Substitutions in a nanobody designed against a TACK group PPC domain protein

A tyrosine on one strand of the target, a PPC domain-containing protein from the TACK group, offered the starting nanobody both a ring to pack against and a backbone to pair with. All structures and binding effects described here were computed rather than measured.

Target sequence: MRFLESKLGRTFLVRLEHESDLLNSIKKIAEERGIQTAQFFAIGAVKKAAFSFYDQRAKKYIQEEVRGELELLSCLGNISKMEGKTIVHAHVALSDSRGKFYGGHLTEGTVVFAGEVSMTELMGPSLERKFDEVTGLNLFDL

Starting nanobody, numbered sequentially rather than by an antibody scheme: QVQLQESGGGLVQPGGSLRLSCAASGTVIKENSMGWYRQAPGKERELVASIGYDGILIYAESVEGRFTISRDNVKNTLYLQMNSLKPEDTAMYYCRDFDTGSWGQGTQVTVSS

Backbone model:
Amino acid sequence: MRFLESKLGRTFLVRLEHESDLLNSIKKIAEERGIQTAQFFAIGAVKKAAFSFYDQRAKKYIQEEVRGELELLSCLGNISKMEGKTIVHAHVALSDSRGKFYGGHLTEGTVVFAGEVSMTELMGPSLERKFDEVTGLNLFDL
Amino acid sequence: QVQLQESGGGLVQPGGSLRLSCAASGTVIKENSMGWYRQAPGKERELVASIGYDGILIYAESVEGRFTISRDNVKNTLYLQMNSLKPEDTAMYYCRDFDTGSWGQGTQVTVSS
């Protein structure tokens, strides 16, 4: 097990814009505030969800979209850096009016109806991601 | 200013192949996440495939195994190799730079006998 110790920094409570993209909005929060490393969660409702599943054998994502009114039960994730870029890594859980659950790795294409984000900056050494050959994913470089 | 120009569309029979190109200027595609979207008549635009600046691949379920996204960083060009084409693949195909939010003008792909 590899770890990095951090301390809490600034906390931001953000109301997302109606019909904004969930992933891009979270990225924008971090970039506009100069946040290098953070943890966040979001709740709300969406008009459409886009998320993916990682095929561990093929080492690629397969995307699914669900249209319609969905509750955003959770959007859990972190902010890190890779080669100077802000990386938003998040998973979502959603439900429809009949209680069916959806979710996966958050991708662009999730359209916010109403959304509220709590983002906490993590202070200390910067957290970078690096490509991991075993998984085919960009993991914390710890 | 970012400009994205698609090419390579056309009319093709079912089972055929096409290779789409997206020439980029005013941006460096190696440093950005890039993708292909498509829009069929009467439908909303949907993701076809994307390649992250980090090399991570995403494919729509409907094209997985038939389409391959790639890029040539020297030519600053994004590609979509489309094999085993079906009538359902008929659409206008758009190149997108996710980092800048830019779109190309699109190239038409028509699959019919």

In CDR2 of the binder, I56 and I58 lay against that tyrosine, Y61, while L57 and Y59 hydrogen-bonded to its backbone. Binder Y53 and D54 covered the area around target M82, CDR1 reached K85, and CDR3 met K85 and E108. Each step modified the best design so far and was compared with it.

Step 1. Per the model, I58D probably impaired recognition of the target severely. The CDR2 isoleucine had packed against target Y61, and with aspartate no reliable complex emerged. A short, charged side chain is presumably a poor partner for that ring.

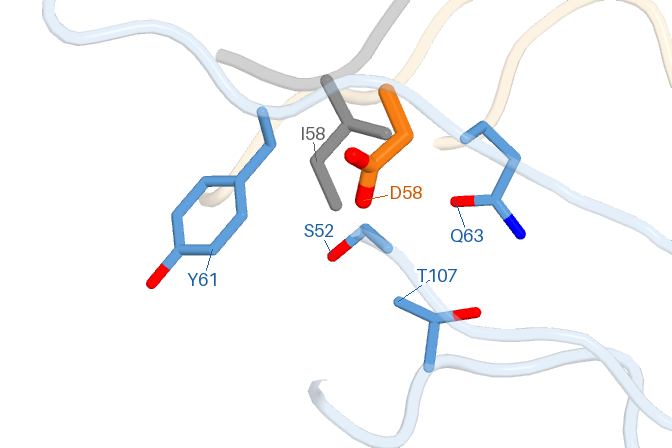
I58D near target S52, Y61, Q63 and T107, with the old side chain gray, the new one orange and target residues blue. Here and below, any dashes link polar atoms that lie close in one sampled model; some don't hold up in repeat predictions, and the text doesn't count them.

Step 2. Given E31D, the binder was expected to bind about as well as before. This CDR1 residue kept its backbone hydrogen bond to target K85, a contact that need not depend on side-chain length. Elsewhere, binder E61 came near the like-charged target E64. The substitution was not kept.

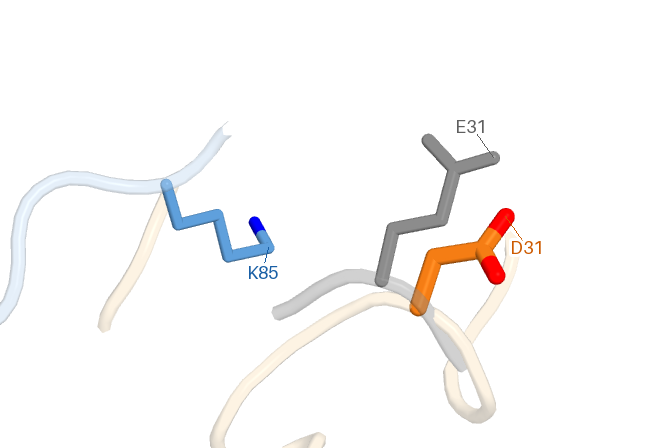
E31D beside target K85.

Step 3. When I58L was introduced, the predicted verdict was impairment. Leucine matches isoleucine in size and hydrophobicity, yet the model could no longer place the binder with confidence. Packing on target Y61 may require isoleucine's branching next to the backbone, which also favors a strand conformation.

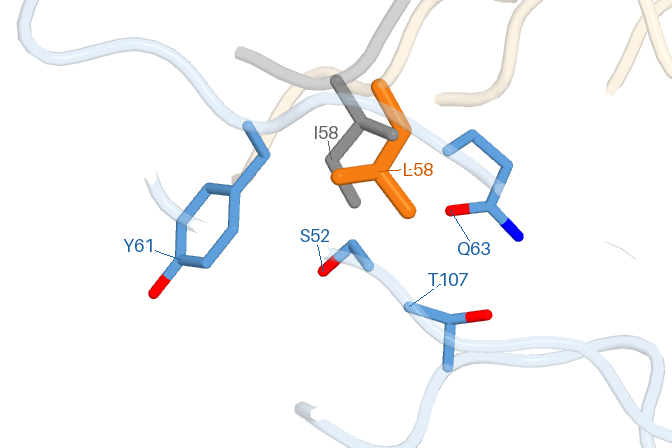
I58L among target S52, Y61, Q63 and T107.

Step 4. Per the model, N32H/G52A/I58S/F98K probably lowered affinity sharply. Binder N32 had grazed target K85, G52 had made no stable contact, I58 had rested on Y61 and F98 on E108. The variant had no dependable pose. Losing I58 was a plausible cause given steps 1 and 3, but the four effects could not be separated.

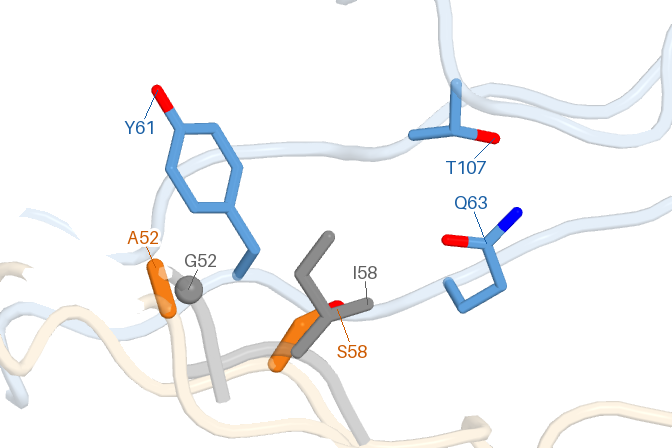
I58S and G52A with target Y61, Q63 and T107.

Step 5. The computed verdict on E31D/Y53L/D54V/R96A was greatly reduced binding. Binder Y53 had covered target M82, K85 and I87, D54 had hydrogen-bonded to N138, and R96 had formed a salt bridge with E108. No credible complex remained. Since E31D alone had been neutral, the other substitutions were the likelier causes, singly or together.

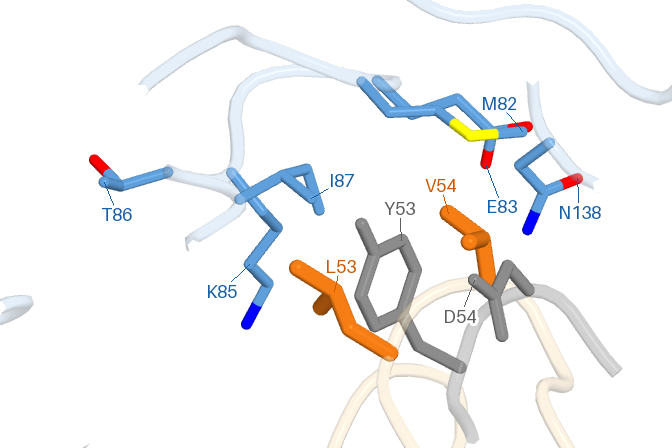
Y53L and D54V near target M82, K85, I87 and N138.

Step 6. Per the model, F98D probably left recognition intact. In CDR3, packing against target E108 gave way to a close approach of two negative charges, and binder Y37 lost its hydrogen bond to E108. The contacts did not explain why this was tolerated. The starting design remained the best so far.

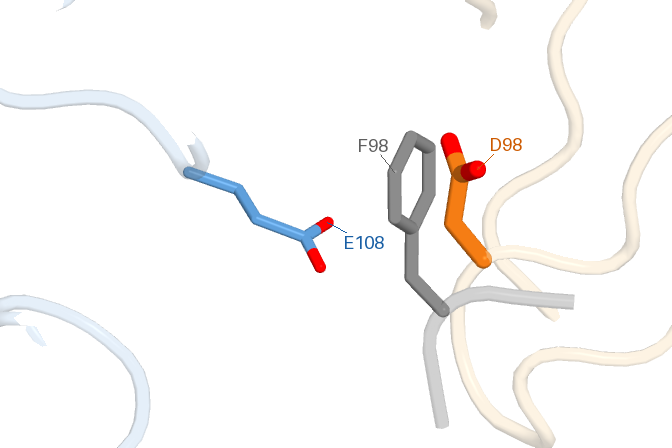
F98D beside target E108.

Step 7. With I56F, the binder was expected to bind far worse. The CDR2 isoleucine had lain against target Y61, whereas the phenylalanine variant could not be positioned reliably. The larger, rigid ring may not have fitted beside the tyrosine.

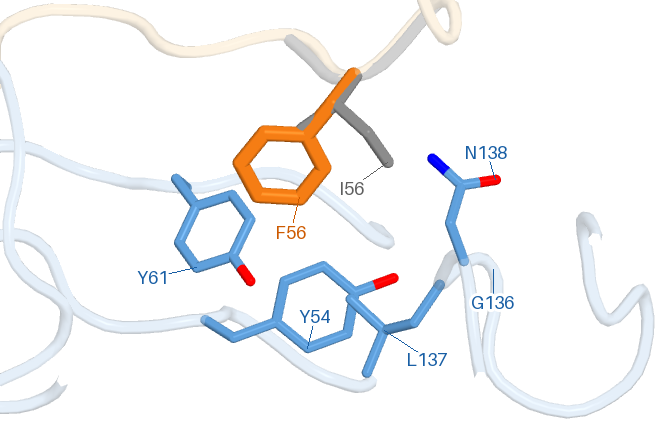
I56F, with the designs superimposed, near target Y54, Y61, L137 and N138.

Step 8. When E31D/Y53F/I56E/G101E was introduced, the predicted verdict was improvement. Binder D31 kept the backbone bond to target K85, and F53 added E83 to the contacts with M82, K85 and I87. E56 still packed on Y61, presumably through its methylene groups. In CDR3, E101 formed a salt bridge with target K28, where glycine had made no lasting contact. No single substitution could be credited, and all four were carried forward.

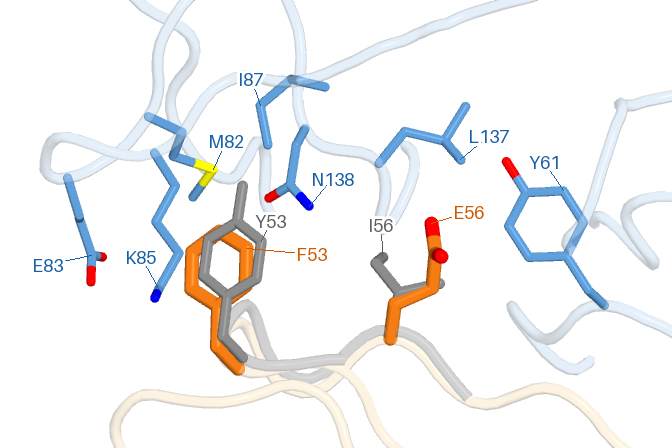
Y53F and I56E among target Y61, M82, E83, K85 and I87.

Step 9. Per the model, L57S probably lowered affinity. Leucine had paired its backbone with that of target Y61, but serine made only marginal contact. Binder Y59 also stopped packing on target K60, although D99 gained a salt bridge with K27. The small serine may have supported the paired strand less well.

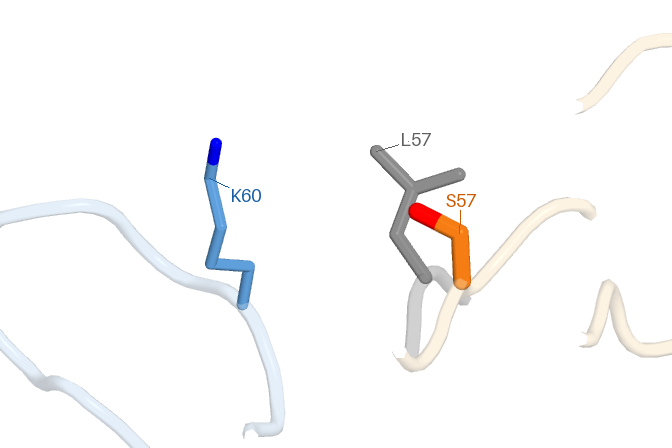
L57S beside target K60.

Step 10. The computed verdict on L57Q was essentially unchanged binding. Glutamine preserved the backbone hydrogen bond with target Y61. Together with step 9, this suggested that the position needed to sustain the pairing but did not need to be hydrophobic. Leucine was retained.

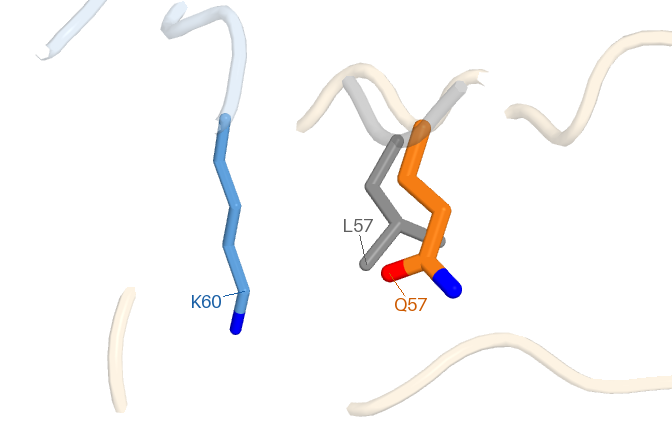
L57Q beside target K60.

Step 11. Per the model, F53E probably left recognition about as it was. Glutamate gave up the ring's contacts with target M82, E83 and I87, but still packed on K85 and gained a backbone hydrogen bond to it and a salt bridge with K27. Other contacts rearranged: binder D54 reached target I87, for example, while D31 lost its bond to K85. Polar gains apparently offset the lost packing, and F53 stayed.

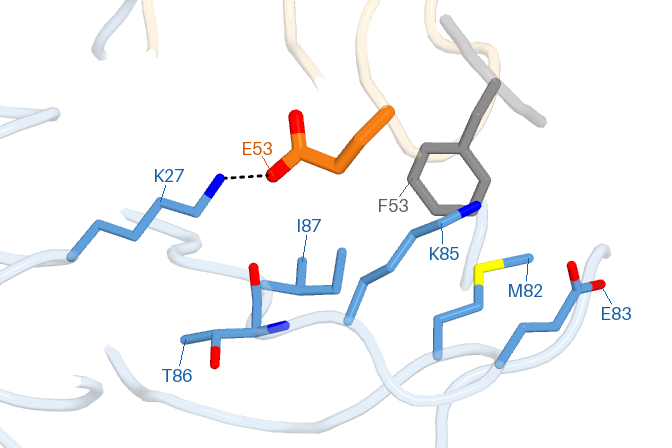
F53E near target K27, M82, E83, K85 and I87.

Step 12. Given F98W, the binder was expected to bind much as before. Tryptophan packed on target E108 just as phenylalanine had, so the larger ring seemed to offer the carboxylate nothing new. It was not adopted.

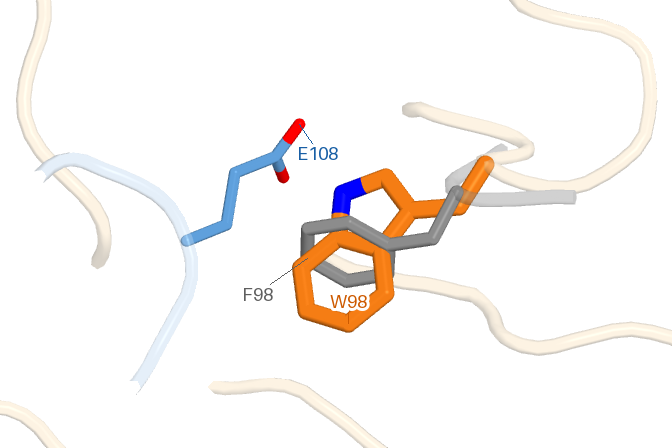
F98W beside target E108.

Step 13. When E101P was introduced, the predicted verdict was impairment. The salt bridge with target K28 disappeared and the binder shifted. Its D31 moved from target K85 to K27 and S33 gained hydrogen bonds, while L47 lost Q63 and F53 lost K85. Proline's constrained backbone may have altered CDR3 enough to disturb the wider interface.

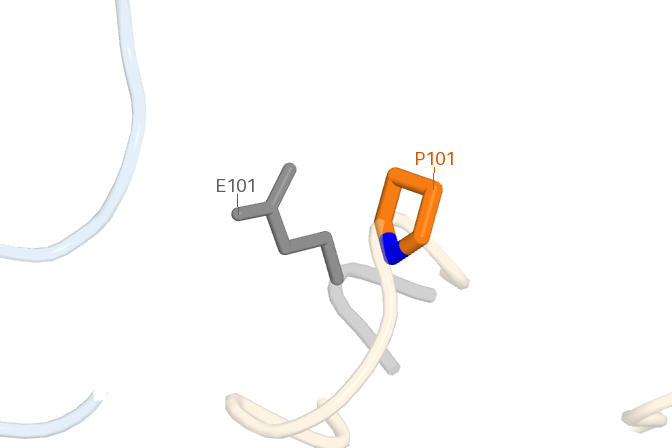
E101P, with the designs superimposed and no target residue near enough to be drawn.

Step 14. Per the model, E101Q probably boosted affinity. The neutral amide gave up the salt bridge with target K28 and only brushed N24. That salt bridge was evidently dispensable, although the contacts did not account for the gain. This variant became the best design so far.

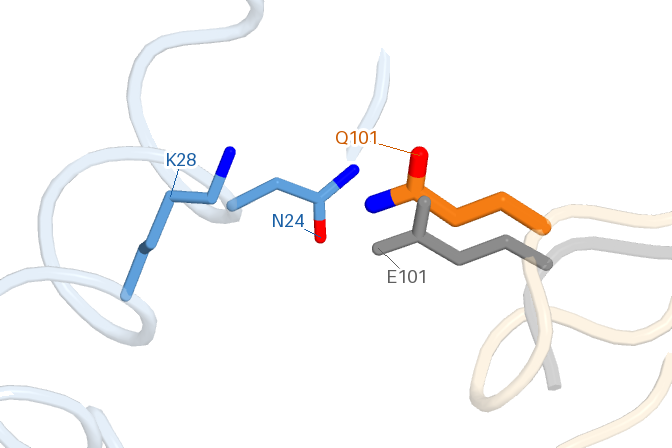
E101Q near target N24 and K28.

Step 15. The computed verdict on E56R was greatly reduced binding. Arginine still packed on target Y61 and added a hydrogen bond to H105, but the binder sat in a different pose. As with phenylalanine in step 7, a large side chain at this position may have been incompatible with the original arrangement.

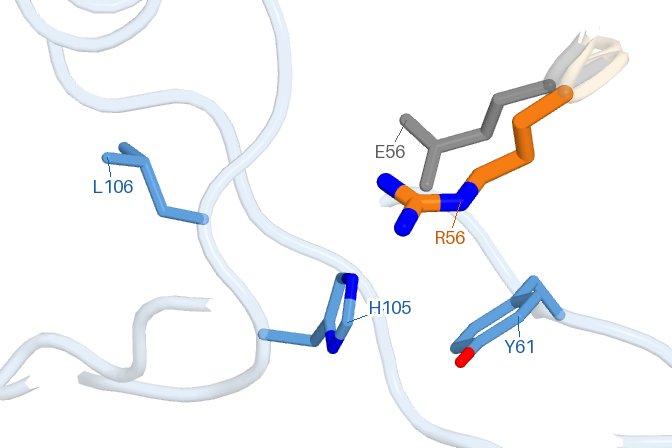
E56R, with the designs superimposed, near target Y61, H105 and L106.

Step 16. Per the model, F98K probably enhanced recognition. Lysine replaced ring packing on target E108 with a salt bridge, joining binder R96 at that carboxylate, and binder N32 gained a hydrogen bond to K85. These gains apparently outweighed the loss of a salt bridge from binder E44 to target K48 and of I58 packing on Q63. F98K was carried forward, and its effect here suggested that it had not caused the loss in step 4.

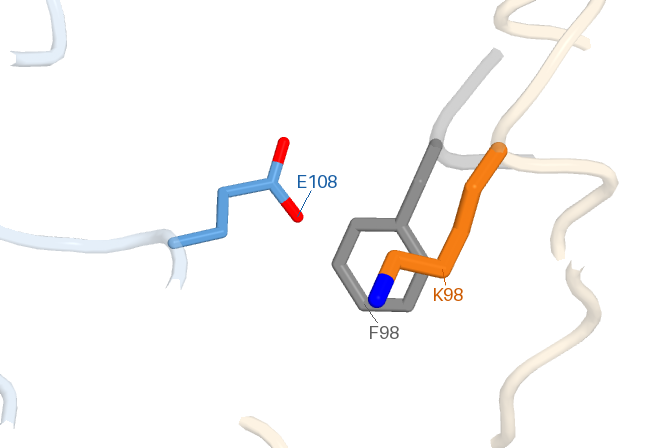
F98K beside target E108.

Step 17. With F53Y, the binder was expected to bind worse. The restored tyrosine packed on target M82, K85 and I87 as phenylalanine had, but binder N32 lost its hydrogen bond to K85. The hydroxyl may have disturbed the local geometry without supplying a bond of its own. Phenylalanine was retained.

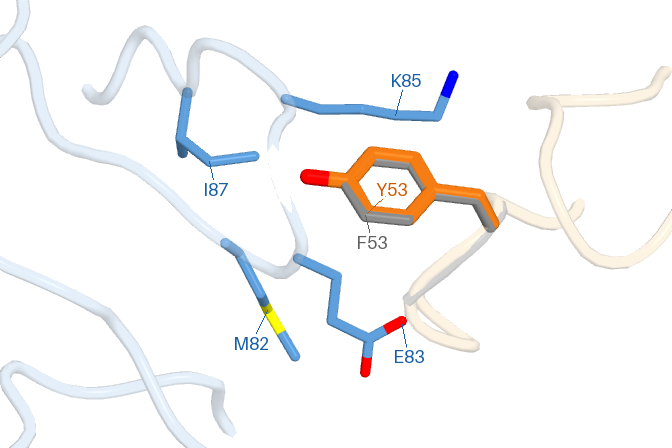
F53Y among target M82, E83, K85 and I87.

The best design overall came from step 16 and carried E31D/Y53F/I56E/F98K/G101Q. It was predicted to bind far better than the starting design, with a confidently modelled interface.

Final sequence: QVQLQESGGGLVQPGGSLRLSCAASGTVIKDNSMGWYRQAPGKERELVASIGFDGELIYAESVEGRFTISRDNVKNTLYLQMNSLKPEDTAMYYCRDKDTQSWGQGTQVTVSS

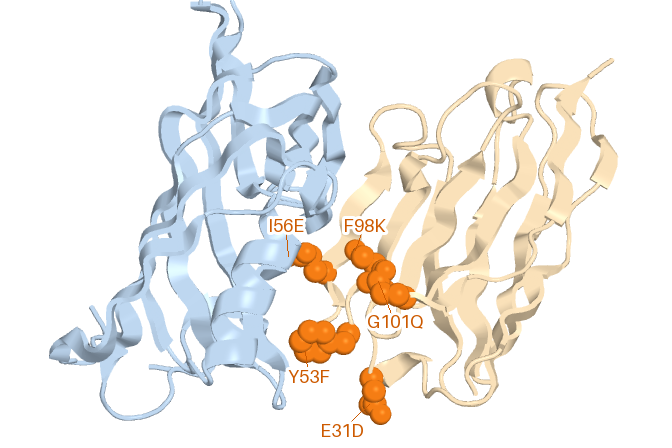
The final complex, with the target pale blue, the binder pale orange and side chains that differ from the start as orange spheres.

Overall, the predictions favored a binder that paired the backbone of L57 and Y59 with the target strand bearing Y61 and Q63. Around the Y61 ring, they favored isoleucine at binder position 58, a medium-sized side chain such as glutamate or isoleucine at 56, and leucine or glutamine at 57. Over target M82, K85 and I87, phenylalanine at 53 was preferred to tyrosine, although glutamate served about equally through different contacts. Target E108 was best met by positive charge, with K98 alongside R96, and neutral glutamine was preferred at 101.

Binder D31, N32 and D99 supplied polar contacts to target K85, D54 bonded to N138, and framework E44 and E64 formed salt bridges with R67 and K60, though the need for these contacts was not tested individually. The predictions disfavored bulky residues at 56, serine at 57, proline at 101 and every replacement tried for I58, even leucine.